The target is a type II toxin-antitoxin system HicA family toxin from Micrococcales.

Target sequence: MVRAVPHRTVIAFLHHRGWWLDRVRGSHEVWRGPDGGRLVLPRHREVSPGVVRQLLRVFPDAPDGWR

Starting nanobody, numbered sequentially along the chain: QVQLQESGGGLVQAGGSLRLSCAASGRTSSLFMMGWFRQAPGTEREFVAAIKVKSGRIYYADSVKGRFTISIDKAKNTVYLQMNSLKPEDTAVYYCAAILRESSTNFLQYWGQGTQVTVSS

This is the structural model for those sequences.
Amino acid sequence: MVRAVPHRTVIAFLHHRGWWLDRVRGSHEVWRGPDGGRLVLPRHREVSPGVVRQLLRVFPDAPDGWR
Amino acid sequence: QVQLQESGGGLVQAGGSLRLSCAASGRTSSLFMMGWFRQAPGTEREFVAAIKVKSGRIYYADSVKGRFTISIDKAKNTVYLQMNSLKPEDTAVYYCAAILRESSTNFLQYWGQGTQVTVSS
Repeated sequence: MVRAVPHRTVIAFLHHRGWWLDRVRGSHEVWRGPDGGRLVLPRHREVSPGVVRQLLRVFPDAPDGWR
Repeated sequence: QVQLQESGGGLVQAGGSLRLSCAASGRTSSLFMMGWFRQAPGTEREFVAAIKVKSGRIYYADSVKGRFTISIDKAKNTVYLQMNSLKPEDTAVYYCAAILRESSTNFLQYWGQGTQVTVSS
């Protein structure tokens, strides 16, 4: 079962993987990765399970607690 | 607060070289990563290179691998980008970026003001 994850926890995870916040567009953040990756993260206190599911596809090695 | 000062930009002919520097000042004890991005007019800003301050792990965009080298002088909190074999496509404003890790979940991100690199054919 994929769970919601606090936004600050997702941010810390992304930074540890070498990703940067490129810009904020309205209620969304655009993140860029070192291999040319791009992802959009909604700016809510909690990152919804649907968004976490998308992150798990990009980062299959993400913490087990996200599942 | 951290301030980032870029230098080394300019005009160079294709095939030439430039070395960019970015010095971090202020509260730098928690520097986690430093790197470079670039943006040409009408395009999205793109990742170029980064280095993790403590581990020395390095990342490069595919478009610059083999031509650009990132390095860091930890004593000066200064990151360098050696740019060789420059192409007109490398023309952009180059931005320094830094990430500070103040705790396991508290990261701060800073951008420099940018330095122009122009590669003429």

Every structure and binding outcome here is a prediction from modeled complexes, and none is measured.

The first variant changes the binder's Phe32 to Tyr, Arg101 to Thr and Phe107 to Gly. Phe32, in CDR1, rests against the target's helical His15 and His16. In CDR3, Arg101 grazes His16, while Phe107 covers both histidines and target Ala12. The mutations are predicted to make the nanobody bind far worse, and no reliable pose emerges. Losing the ring at 107 may contribute, but the three effects cannot be separated.

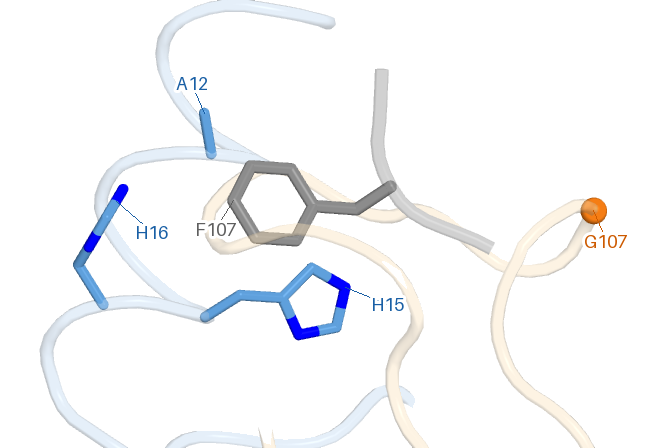
Phe107 to Gly, overlaid on the parent's pose near target Ala12, His15 and His16, with the old side chain gray, the new residue orange and the target blue. Each close-up shows one of several predicted models, with close polar atoms joined by dashes; the text counts only contacts that most of the models share.

Next, Phe32 to His alone alters the binder ring beside target His15 and His16. This makes predicted binding much weaker. The variant cannot be placed with confidence, but the result suggests that these histidines prefer a nonpolar neighbor to a smaller, polar ring.

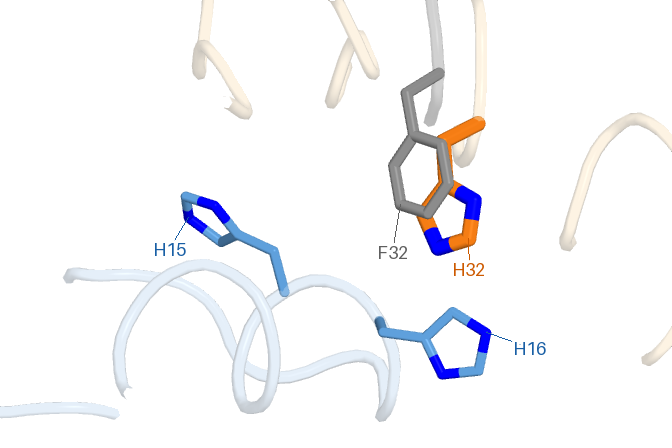
Phe32 to His beside target His15 and His16.

Ile99 to Phe enlarges a CDR3 residue that lies against target His15 and Trp20. With this mutation, the parent is expected to be roughly matched as a binder, and it stays in place. Phe99 contacts target Gly18 and Trp20 in a different pose, so the ring may be accommodated by a shift of the nanobody.

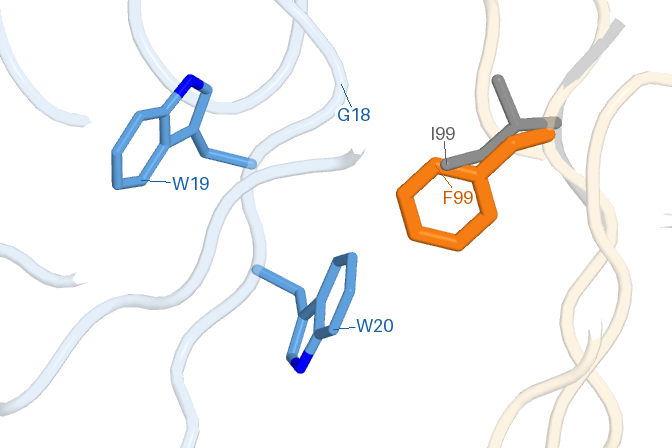
Ile99 to Phe, with the parent overlaid on the new pose, near target Gly18, Trp19 and Trp20.

Phe32 to Tyr, now by itself, adds a hydroxyl to the ring touching target His15 and His16. The nanobody is predicted to bind worse, and its pose is uncertain. As with histidine, added polarity may be unwelcome here, although tyrosine costs less.

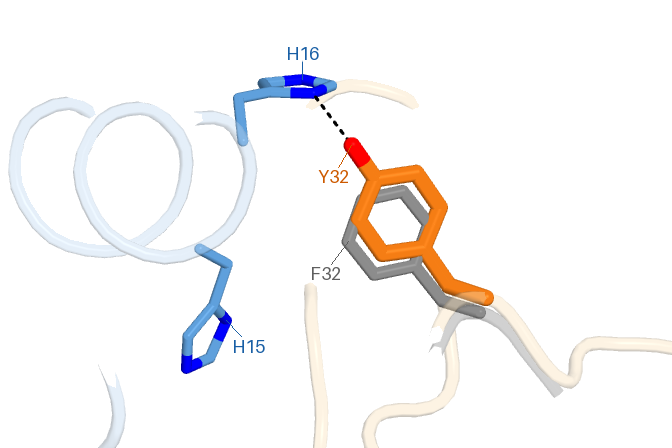
Phe32 to Tyr beside target His15 and His16.

Ile99 to Leu moves the branch point of the side chain contacting target His15 and Trp20. Computed binding becomes weaker, with no dependable pose to inspect. Since the two residues share size and hydrophobic character, shape is the likely cause.

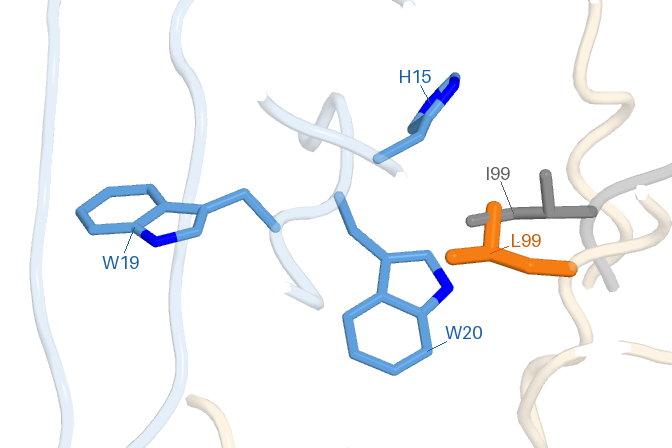
Ile99 to Leu near target His15, Trp19 and Trp20.

Another variant combines Tyr59 to Ala, Ser104 to Phe and Thr105 to Ile. Tyr59, in CDR2, lies on the target's loop residues Gly18 and Pro34. In CDR3, Ser104 skims target Ala12, and Thr105 skims Arg8 and Ala12. The parent remains the better predicted binder. Phe104 meets target His16 and hydrogen bonds to it through its own backbone, while Ile105 settles against Arg8 and Ala12. However, Ala59 hardly reaches Pro34, and binder Glu44 loses its salt bridge to target Arg23. These losses may outweigh the gains.

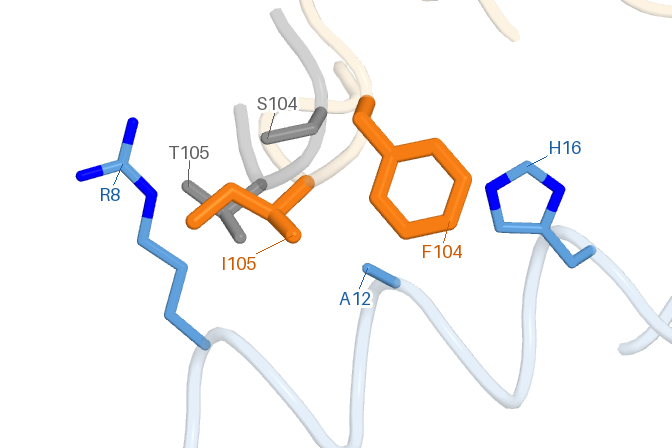
Thr105 to Ile and Ser104 to Phe near target Arg8, Ala12 and His16.

Phe32 to Ser, Tyr59 to Leu and Phe107 to Lys replace two rings on the target helix and one on its Gly18 and Pro34. The nanobody is predicted to bind far worse and has no trustworthy pose. Removing so much aromatic surface is a plausible cause, though no single mutation can be blamed.

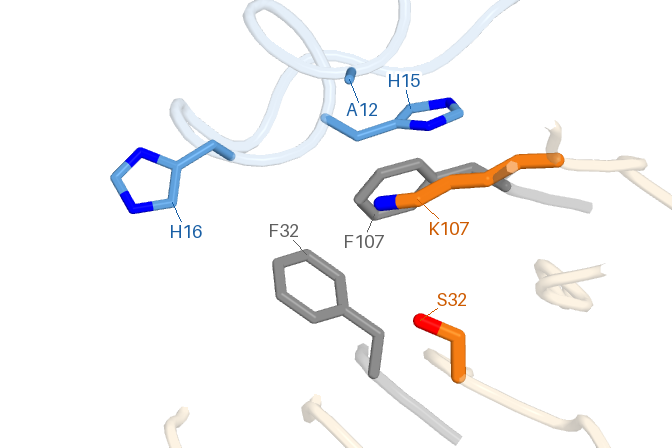
Phe107 to Lys and Phe32 to Ser near target Ala12, His15 and His16.

Ser104 to Val changes a CDR3 residue that only brushes target Ala12. It makes predicted binding stronger, and this variant becomes the parent. Val104 touches Ala12 just as lightly, so its contacts do not explain the gain.

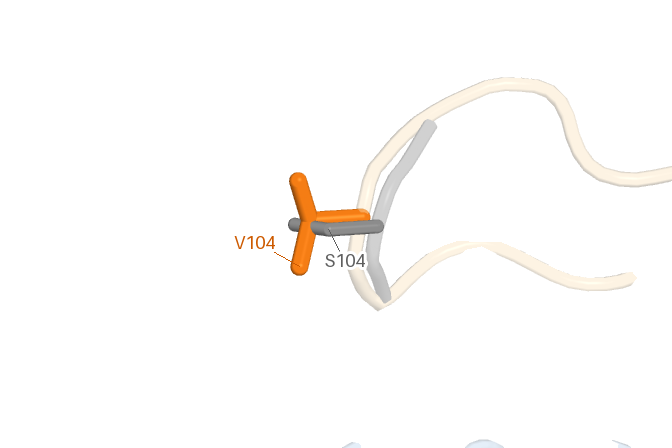
Ser104 to Val, with no target residue close enough to draw.

On the new parent come Gly35 to Arg, Arg101 to Lys and Phe107 to Leu. Gly35, in CDR1, just reaches target Trp20, Arg101 grazes target His16, and Phe107 spans the target's Ala12, His15 and His16. The parent is expected to remain by far the better binder. No convincing pose is found. Arginine might crowd Trp20, but that mutation is not tested alone.

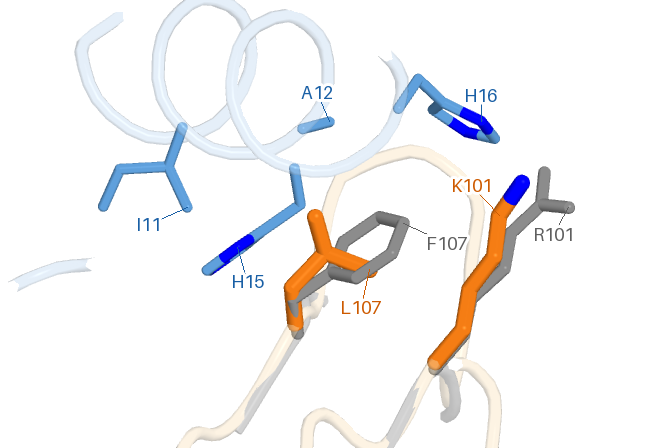
Phe107 to Leu and Arg101 to Lys, overlaid on the parent's pose near target Ile11, Ala12, His15 and His16.

Tyr59 to Leu alone removes the ring lying on target Gly18 and Pro34. The nanobody is predicted to bind much worse. Leu59 retains only Pro34, and binder Phe32 loses contact with target His15, suggesting that the disturbance spreads to the helix contacts.

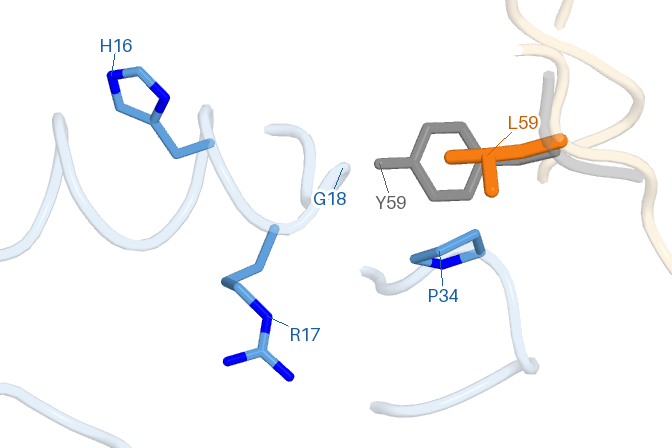
Tyr59 to Leu near target His16, Arg17, Gly18 and Pro34.

Phe32 to Arg and Tyr59 to Thr revisit the contacts with the target's histidines and loops, together with Gln109 to His. Gln109, in CDR3, touches target Trp20 and Leu21 and hydrogen bonds to the Leu21 backbone. The combination makes modeled binding far weaker and leaves the pose unresolved. This fits the earlier sensitivity of Phe32, without isolating it.

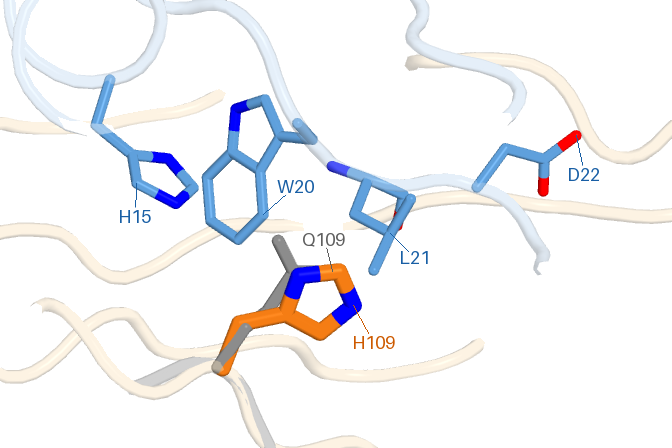
Gln109 to His, overlaid on the parent's pose near target His15, Trp20, Leu21 and Asp22.

Thr105 to Gly removes a side chain that, in this parent, leans on target Arg8. The parent stays well ahead as a predicted binder. Gly105 only grazes target Ala12, and binder Tyr59 loses target Gly18. Both the missing side chain and a more flexible CDR3 could contribute.

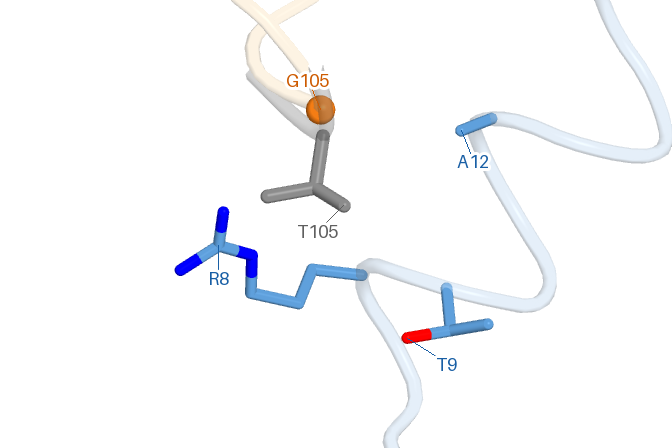
Thr105 to Gly near target Arg8, Thr9 and Ala12.

Tyr59 to Phe, Thr105 to Trp and Gln109 to Glu alter the residues touching, respectively, target Gly18 and Pro34, Arg8, and Trp20 and Leu21. The nanobody is predicted to bind far worse. Without a credible pose, the effects of the lost hydroxyl, added bulk and new charge cannot be told apart.

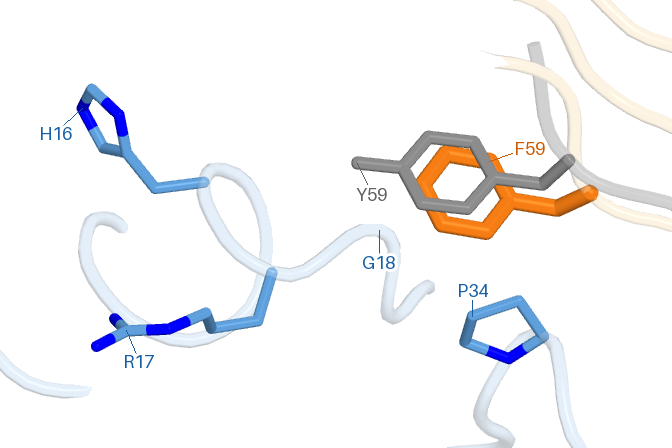
Tyr59 to Phe near target His16, Arg17, Gly18 and Pro34.

Phe107 to Leu, on its own, replaces the ring spanning target Ala12, His15 and His16. Predicted binding becomes much weaker. Leu107 keeps Ala12 and His15 but misses His16. Binder Phe32 also loses His15, although binder Gln109 gains a hydrogen bond to it. Hydrophobicity alone seems insufficient here, and the helix probably needs the broad face of a ring.

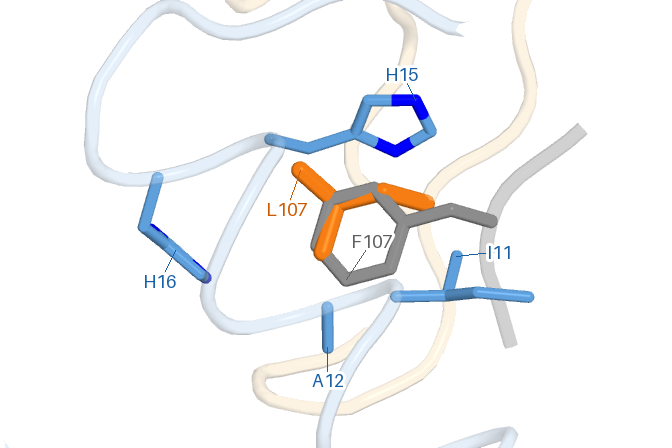
Phe107 to Leu near target Ile11, Ala12, His15 and His16.

Thr105 to Glu changes the CDR3 residue resting on target Arg8. With this mutation the parent is predicted to be outperformed, so Glu105 is carried forward alongside Val104. The glutamate lies against the target's Arg8, Thr9 and Ala12, forming a salt bridge with Arg8 and a hydrogen bond to Thr9. Its reach and negative charge probably suit this polar stretch of helix.

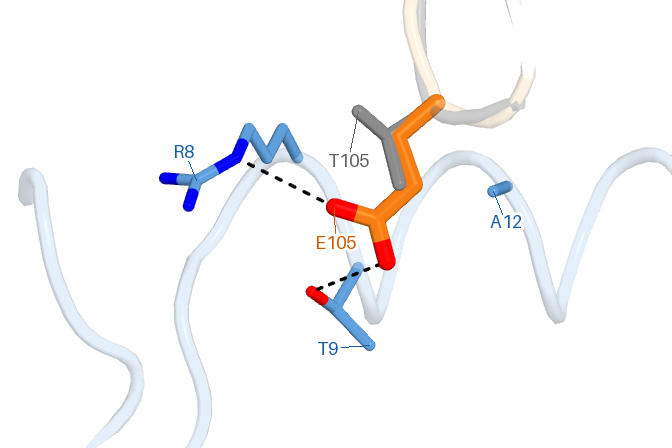
Thr105 to Glu near target Arg8, Thr9 and Ala12.

Met33 to Lys, Tyr59 to Thr and Ile99 to Val are then made together. Met33, in CDR1, contacts target Gly18 and Trp20, Tyr59 covers target Gly18 and Pro34, and Ile99 meets target His15 and Trp20. The nanobody is predicted to bind better, and all three mutations are kept. Lys33 lies along His15 and Trp20 and hydrogen bonds to the target's His15 side chain and the backbones of His15 and Trp19. Val99 preserves both contacts, while Thr59 scarcely reaches Pro34. Binder Trp111 gains contact with target Asp22, and binder Gln109 loses Trp20. The lysine's hydrogen bonds are an attractive explanation, but the gain belongs to the whole set.

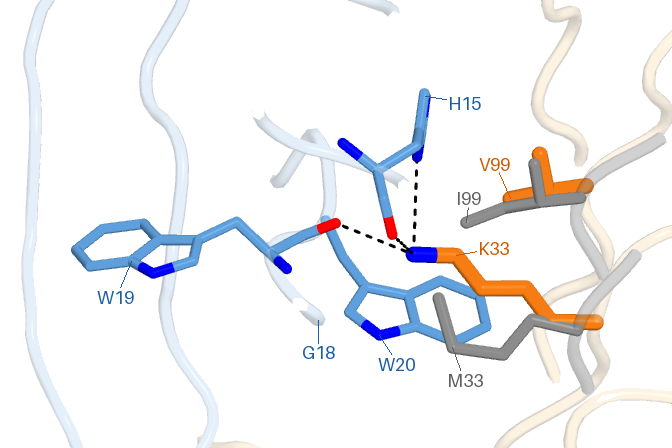
Met33 to Lys and Ile99 to Val near target His15, Gly18, Trp19 and Trp20.

The best design overall carries Met33 to Lys, Tyr59 to Thr, Ile99 to Val, Ser104 to Val and Thr105 to Glu. It has a confidently modeled interface and is predicted to bind far better than the starting nanobody.

Final sequence: QVQLQESGGGLVQAGGSLRLSCAASGRTSSLFKMGWFRQAPGTEREFVAAIKVKSGRITYADSVKGRFTISIDKAKNTVYLQMNSLKPEDTAVYYCAAVLRESVENFLQYWGQGTQVTVSS

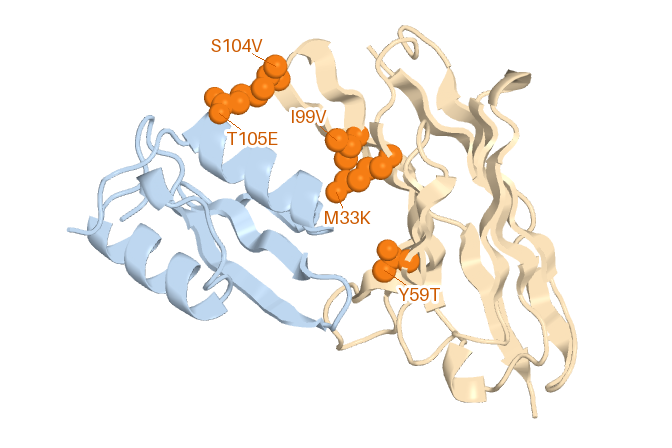
The final complex, with the target pale blue, the binder pale orange and side chains that differ from the start as orange spheres.

The predictions favor a binder that covers both the target's helix and its neighboring strand. On the helix, they favor phenylalanines at binder positions 32 and 107 against His15 and His16, and glutamate at 105 beside Arg8 and Thr9. Valine at 104 also helps, for unclear reasons. On the strand, target Trp20 is surrounded by binder Lys33, Phe37, Phe47, Ala50, Ala97 and Val99. Lys33, Thr59 and Val99 are supported only as a group.

Polar contacts complete the modeled interface. Binder Glu44 pairs with target Arg32 and Arg38, and binder Arg45 with target Asp22, while binder Lys52, Gln109 and Trp111 hydrogen bond to the target backbone. None of these is tested individually.

The predictions argue against more polar rings at 32, glycine at 105, and leucine at 59, 99 or 107. Even a swap that looks conservative can be costly on this surface.